Q: The target is a DUF4252 domain-containing protein from Sebaldella, possibly one domain of it: MKKILLVFLFMSLAAFSRGTFTDLKWGDNPDAVVGVLGKADEIDGNEMVYNQLKFLDITFDKLFLGFSGNKLVYWGGVSNVNLEEFKGLAYYFRDKYTANFDTVESDSLIVFKSVSKNNTVLFMIDKSTVNNDSFNIVISDMTEDGMKFIDSVAKSRGQ
The starting binder is a 64-residue minibinder: MSRRLSPRDLFRLALYYVAFPDEEIEVLARDGRRIRRVKFRGDDEEPLFDYVEDVLDDALRRRR

Predicted structure:
């Protein structure tokens, strides 16, 4: 009885906290993610997908959480943002990782990749979606294990 | 329009750029025109922001 009441109070307090996505940790299993974010809108292989998830004051049209060996090792999100929102995201990751960006630009894309000791961060701007001062972006963050997993999948498809 | 990717396809494309060396990224990013490569310091974002703003302004002018 009292344990059940304490669980309800804790869940109520967590529901009023900002940035529930920020409560996730690298290595969390899918059940732990459900405990924080609720049921995923879609399961696609090794990925859990959430629609319209708010994180860092950005609403992500889709947010993908990637698991290797039942452990959270990467995530990525797609959103439409303005330049000021993009700057806010860039400042957040600079504060977190402090790493240089290698940038490749084509007629349709700008890709910023930063490999630090612990994590790889990627921003991708879809130039074809520029409208006034907004554009679609991808933001992704991954651990070394996430990087290795993604690399292994990409190389196996290269056959 | 060949550039209108779904969110899932756009994310998959982004993961491709993570997985490949910078030289392969340039090949994959090529769309028959030009590829530009720039390095930015992680401790000073102002050049990065100026670069992004210029590229988006140019892209916006082309989309009109």
């Amino acid at each position: 009885m009292k344990k059940i009441l304490l669980v309800f109070l804790f869940m109520s307090l967590a529901a009023f906290s900002r940035g529930t996505f920020t409560d996730l940790k690298w290595g969390d299993n899918p059940d732990a993610v459900v405990g924080v974010l609720g049921k995923a809108d879609e399961i696609d292989g090794n990925e859990m997908v959430y629609n319209q998830l708010k994180f860092l004051d950005i609403t992500f049209d889709k947010l993908f959480l990637g698991f290797s060996g039942n452990k959270l090792v990467y995530w990525g999100g797609v959103s439409n943002v303005n330049l000021e929102e993009f700057k806010g995201l860039a400042y957040y990751f600079r504060d977190k990782y402090t790493a240089n960006f290698d940038t490749v630009e084509s007629d349709s894309l700008i890709v910023f990749k930063s490999v630090s000791k612990n994590n790889t961060v990627l921003f991708m701007i879809d130039k074809s979606t520029v409208n006034n001062d907004s554009f679609n972006i991808v933001i992704s963050d991954m651990t070394e294990d996430g990087m290795k997993f993604i690399d292994s999948v990409a190389k196996s498809r290269g056959q | 329009m060949s550039r209108r990717l779904s969110p899932r396809d756009l994310f998959r494309l982004a993961l491709y750029y993570v997985a490949f060396p910078d030289e392969e990224i340039e090949v994959l990013a090529r769309d028959g025109r030009r590829i530009r490569r720039v390095k930015f310091r992680g401790d000073d974002e102002e050049p990065l922001f100026d670069y992004v703003e210029d590229v988006l302004d140019d892209a916006l002018r082309r989309r009109r």
Where do they meet?

A: The binder's first helix lies across a target sheet that includes F64, M124 and V138. Its strand pairs with target F101, T103 and E105, and its third helix rests against the target helix running through F86 and R94. All structures here, and all gains, losses and ties, are computational estimates rather than measurements. Each trial mutates the parent, the best binder so far.

Q: What is the predicted binding consequence of P7V/R37E?

A: Reduced binding. In the first helix, P7 rests on target K62 and V78, while R37 in the strand only grazes target T103 and V104. The variant has no reliable pose, so the cause is unclear.

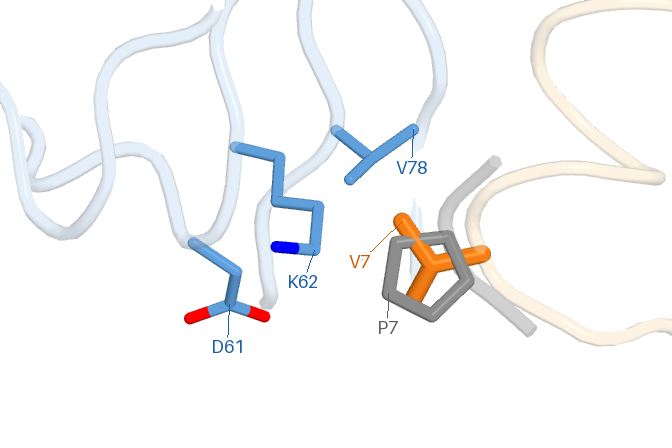
P7V near target K62 and V78, with the old side chain gray, the new one orange and target residues blue. These views use one predicted model apiece and draw its polar contacts as dashes; the text goes by what most predictions agree on, which may be fewer bonds.

Q: Is R8P/R12Q/R63Q predicted to be a better binder than the parent?

A: No, a poorer one. The first helix loses the salt bridges from R8 and R12 to target E42, D44 and E47, and proline may also strain it. Those losses probably outweigh the hydrogen bonds that Q63, in the tail, makes to the backbone of target K127 and S128.

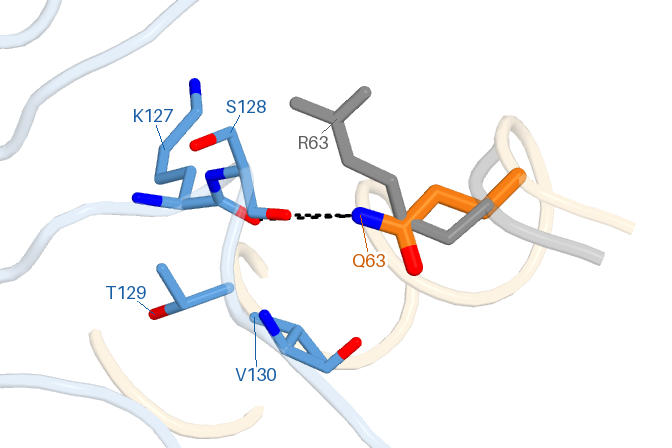
R63Q beside target K127, S128 and V130.

Q: How does E45F/Y51F fare in the predictions?

A: Far better, and it becomes the parent. Both sit in the third helix. F45 gives up a salt bridge to target R94 but keeps packing on Y91 and R94 and adds A90, Y97 and F101. F51 loses a hydrogen bond to target E105 and trades T103 for F112. Burying rings on this largely nonpolar surface plausibly repays the lost polar bonds, though neither mutation is tested alone.

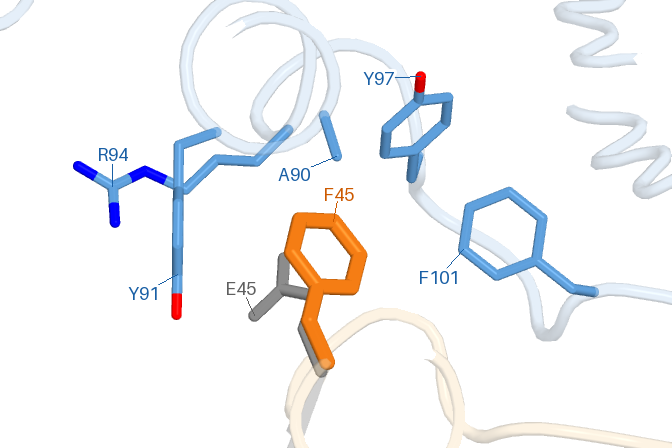
E45F among target A90, Y91, R94, Y97 and F101.

Q: Tighter or looser predicted binding after F11M/R36M/L48N?

A: Much looser, with no dependable pose. In the parent, F11 covers target F64, Y74, W75 and G76, R36 forms a salt bridge with target E105, and L48 sits against target F86, F101 and F112. Polar asparagine probably suits that aromatic patch badly, but all three regions change at once.

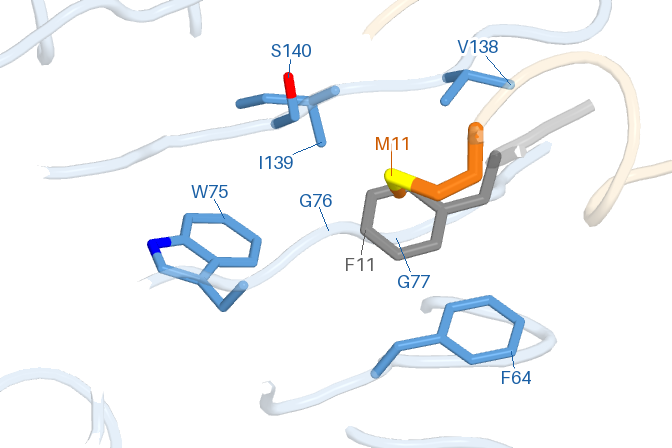
F11M near target F64, W75 and G76.

Q: Does Y17F/V18Y/V55H improve predicted binding?

A: No, it makes it much worse. In the first helix, F17 keeps target V111 and trades V104 for M124. Y18 gains hydrogen bonds around target S140 but leaves M147, and burying its hydroxyl may be costly. In the third helix, H55 loses valine's packing on target I110 and K127, another possible cause.

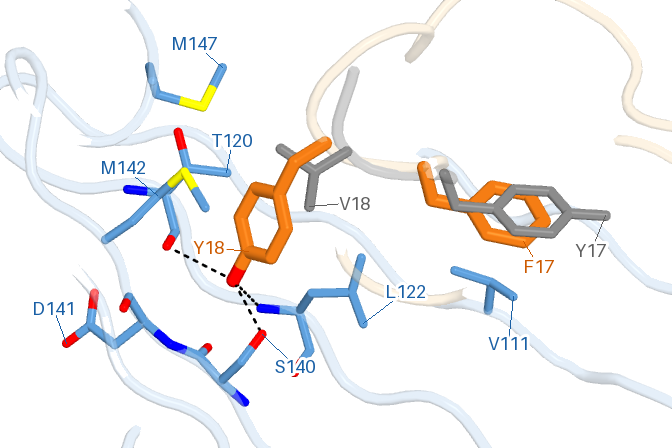
V18Y and Y17F near target V111, L122, S140 and M142.

Q: How is Y17R/E53D expected to affect recognition of the target?

A: Recognition suffers. R17 keeps target V111 but loses V104, and a charge seems ill suited to those valines. D53, in the third helix, touches target L83 just as glutamate does.

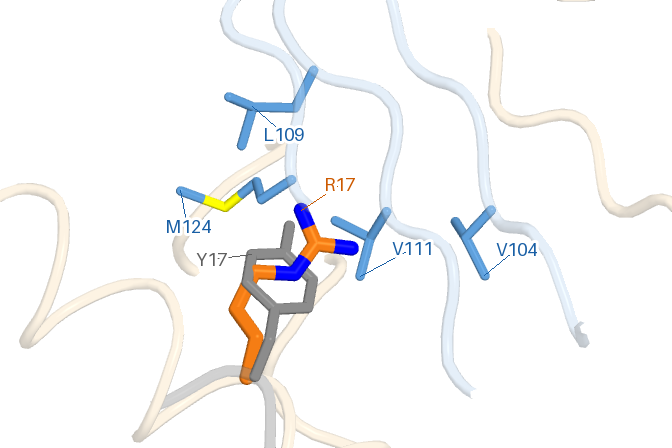
Y17R near target V104, L109 and V111.

Q: What is the predicted consequence of R36A/K39R/E53F?

A: Greatly reduced binding. A36 preserves the strand's backbone pairing with target E105 but loses the salt bridge. That is the likeliest cause, since R39 still pairs with target D102 and F53 still touches target L83.

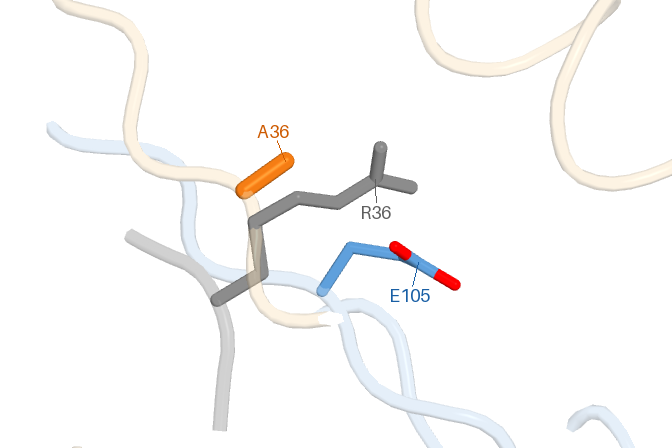
R36A opposite target E105.

Q: Is L5W/L15V/R41Y modelled as a better binder?

A: No, it is poorer. In the first helix, the shorter V15 keeps target I150 but no longer reaches Y74, which may loosen the packing. The loop positions, 5 and 41, make little contact before or after.

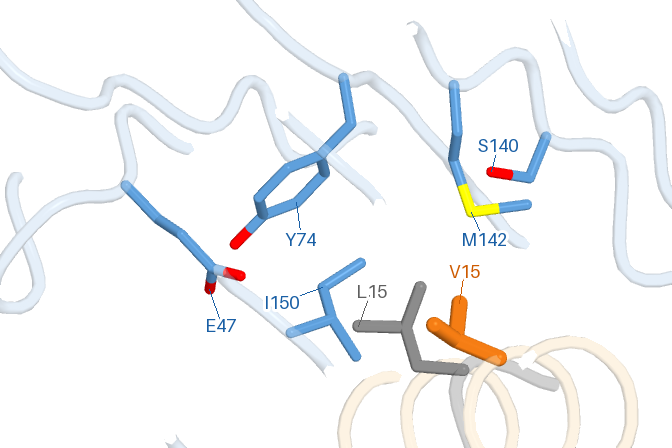
L15V near target Y74 and I150.

Q: How is P7T/F51L predicted to fare?

A: Far worse. T7 keeps proline's contacts and adds target F64, so its contacts do not explain the drop. L51 leaves target E105 and F112 for I110, suggesting that a ring fills this spot better.

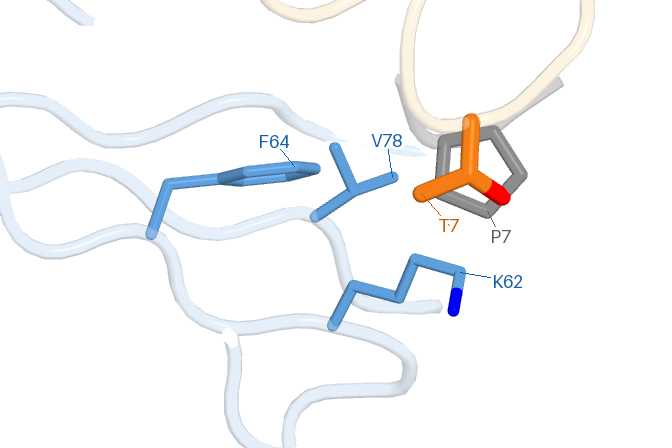
P7T beside target K62, F64 and V78.

Q: Tighter or looser in the model after F11M/V38T?

A: Looser. M11 holds target F64 and G76 but loses Y74 and W75, while T38 keeps the strand's backbone bond to target T103. A flat ring probably covers the sheet better than a flexible chain, especially over a glycine.

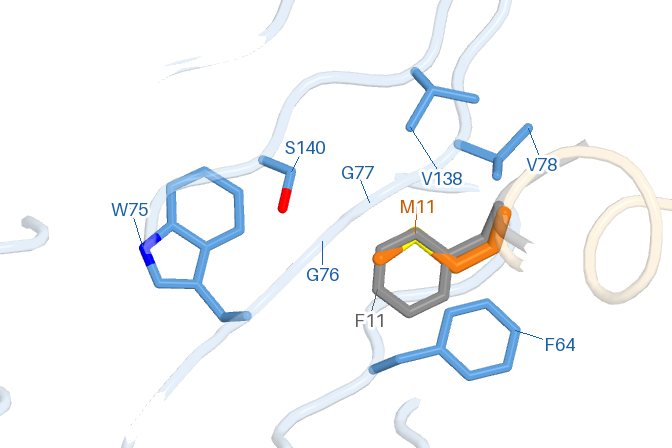
M11 replacing F11 over target F64, W75 and G76.

Q: Does A14F/V38Y/R63N improve computed binding?

A: No, it worsens it. In the first helix, F14 adds target L122 and F123 to alanine's M124 and V138. Y38 gains a hydrogen bond to target E105, and N63 one to the backbone of target K127. Yet binder L13, Y17 and V55 each lose a contact, so the added bulk may disturb the fit.

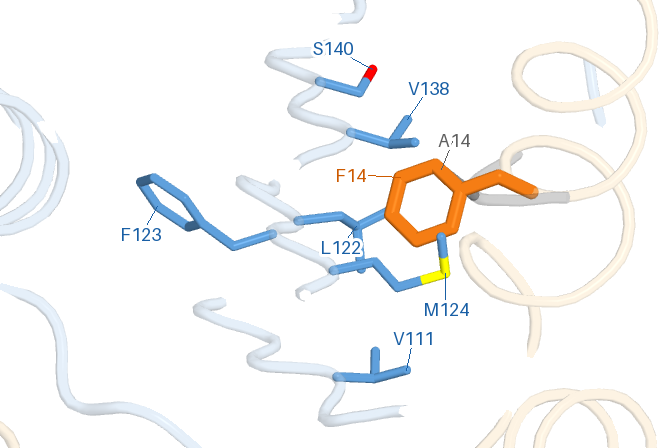
A14F near target L122, F123, M124 and V138.

Q: What does F11I/A19W do to predicted recognition?

A: It suffers greatly. I11 keeps target F64 and picks up V138 but loses Y74, W75 and G76, again suggesting a need for the ring. At the end of that helix, W19 reaches target M147, where alanine only brushes the nearby surface.

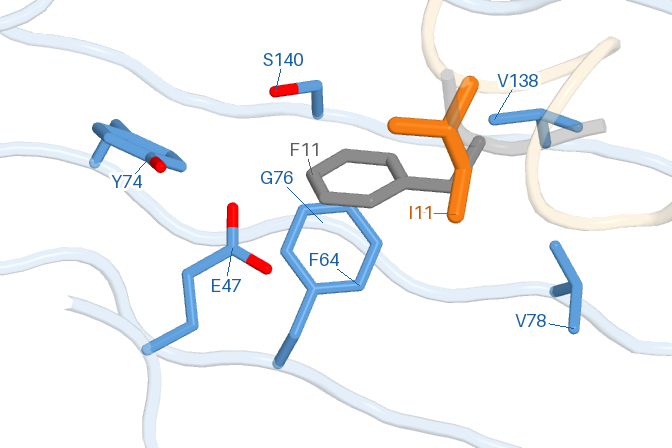
F11I near target F64, Y74, G76 and V138.

Q: What is the predicted consequence of Y17F/R33E/L48M?

A: Enhanced binding, and this becomes the parent. In the loop before the strand, R33 only rests on target D107. E33 hydrogen-bonds to target S106 and S108 and the backbone of D107 and S108, which may offset having a like charge near D107. F17 trades target V104 for L109, and M48 keeps leucine's aromatic partners. The loop bonds are the clearest change, but the credit cannot be divided.

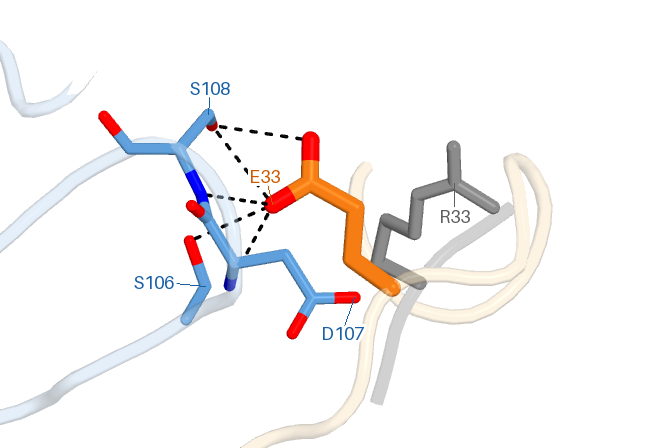
R33E beside target S106, D107 and S108.

Q: Is Y16K/F17L/R36K expected to be a better binder?

A: No, a far poorer one. In the first helix, K16 loses tyrosine's packing on target A154 and R157 and its hydrogen bond to R157. L17 scarcely reaches target L109 and V111. K36 stays positive yet loses the salt bridge to target E105, perhaps for want of arginine's reach.

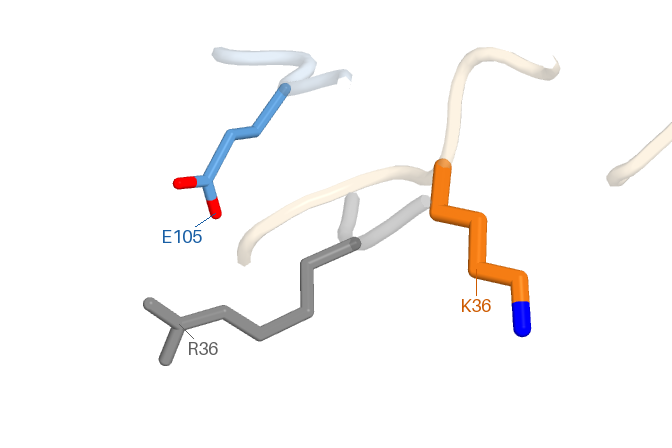
R36K opposite target E105.

Q: How does K39I/V55G/L56R fare in the model?

A: Far worse, with no trustworthy pose. It removes the charge that pairs with target D102 and the valine that packs on target I110, and puts a charge where L56 meets target V130 and F135. Glycine may also weaken the third helix.

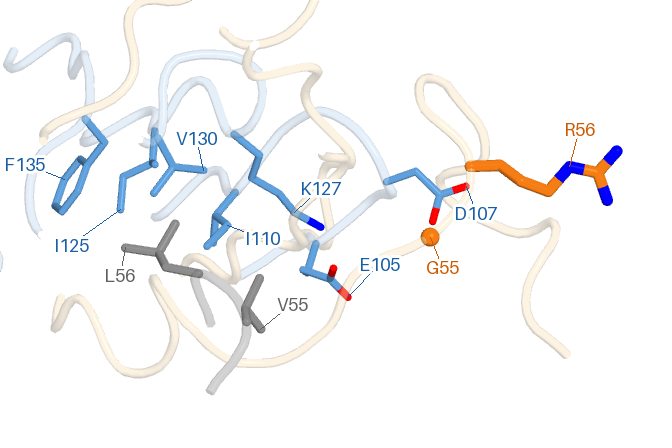
L56R and V55G laid onto the parent's pose, near target I110, V130 and F135.

Q: Tighter or looser predicted binding after A19V/F49M?

A: Neither, really, so the parent stays. V19 gains packing on target I150 and D151. In the third helix, M49 keeps target F86, K87 and A90 but loses Y91. The changes may cancel, or both may matter little.

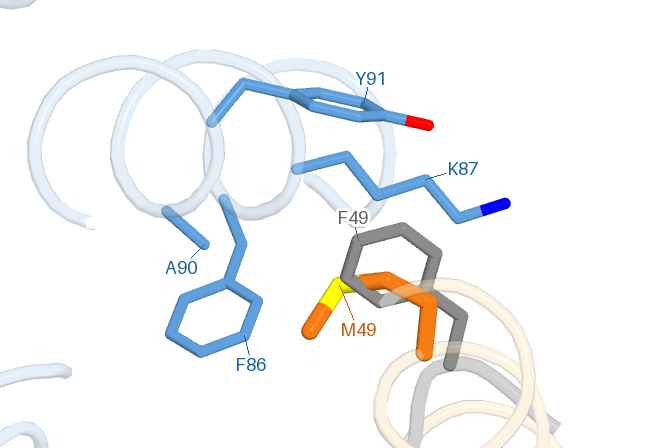
F49M beside target F86, K87, A90 and Y91.

Q: Does P7G/F45M improve predicted binding?

A: No, it makes it much worse. G7 loses target K62 and only skims V78, and binder A14 loses target M124 and V138, so flexible glycine may unsettle the first helix. M45 keeps the ring's partners, though perhaps less snugly.

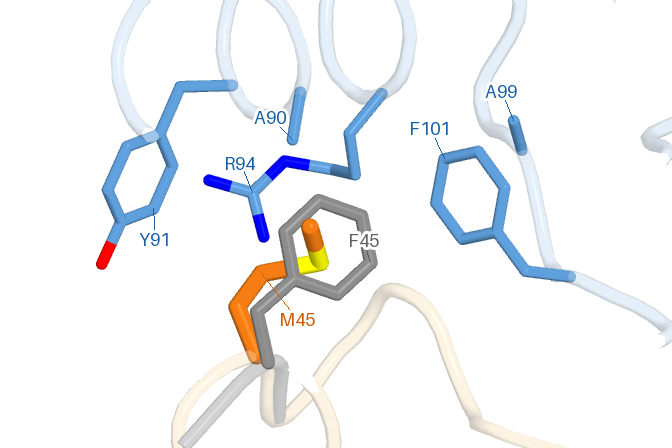
F45M among target A90, Y91, R94 and F101.

Q: How is P7D/I35V/M48L expected to affect recognition?

A: It suffers greatly. D7 keeps proline's contacts but sits near target D61, where repulsion is plausible. In the strand, V35 loses its packing on target S106. L48 touches the same aromatic residues as methionine.

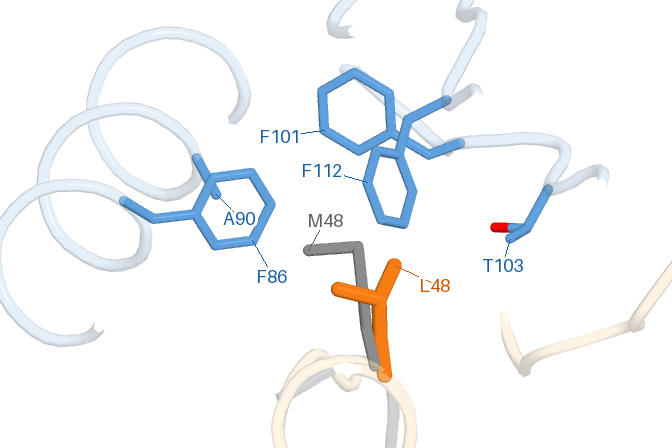
M48L near target F86, F101 and F112.

Q: What is the predicted consequence of E33M/F49L/L56R?

A: Greatly reduced binding. M33 touches target S106 but loses the loop's hydrogen bonds, and L49 loses target A90. R56 leaves target V130 and F135 for a salt bridge with D133, which apparently cannot cover the losses.

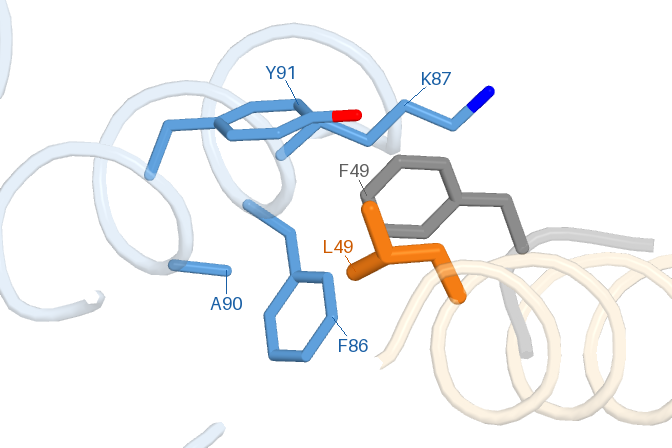
F49L beside target F86, K87, A90 and Y91.

Q: Which design is best overall?

A: The one combining E45F/Y51F with Y17F/R33E/L48M, which has a confidently modelled interface and is predicted to bind far better than the start: MSRRLSPRDLFRLALYFVAFPDEEIEVLARDGERIRRVKFRGDDFEPMFDFVEDVLDDALRRRR

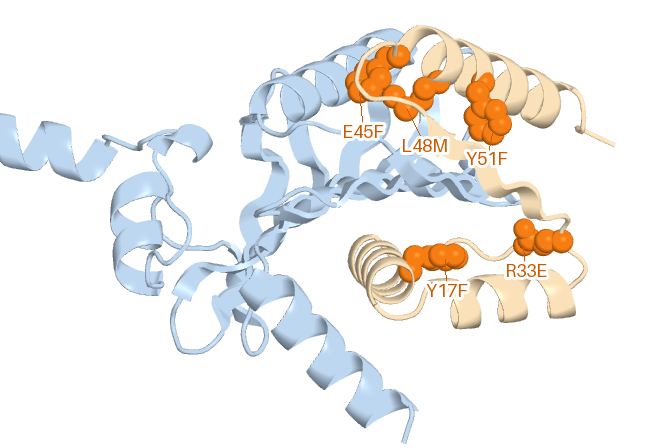
The final complex, with the target pale blue, the binder pale orange and side chains that differ from the start as orange spheres.

Q: What does this target want from a binder?

A: Most evidence comes from combined mutations, but the predictions favor nonpolar packing from two helices, with polar anchors alongside. In the binder's third helix, they favor phenylalanine at 45 and 51, methionine or leucine at 48, and aliphatic V55 and L56. In the first, they favor P7, rings at 11, 16 and 17, small A14 and V18, and leucine at 15.

They also favor R8 and R12 facing the target's acidic patch, a paired strand with R36 reaching target E105, and a hydrogen-bond acceptor such as E33 at the target's S106 to S108 turn. They argue against charged or polar side chains on the nonpolar patches, glycine in the helices, an acid near target D61, and bulk added merely to gain contacts.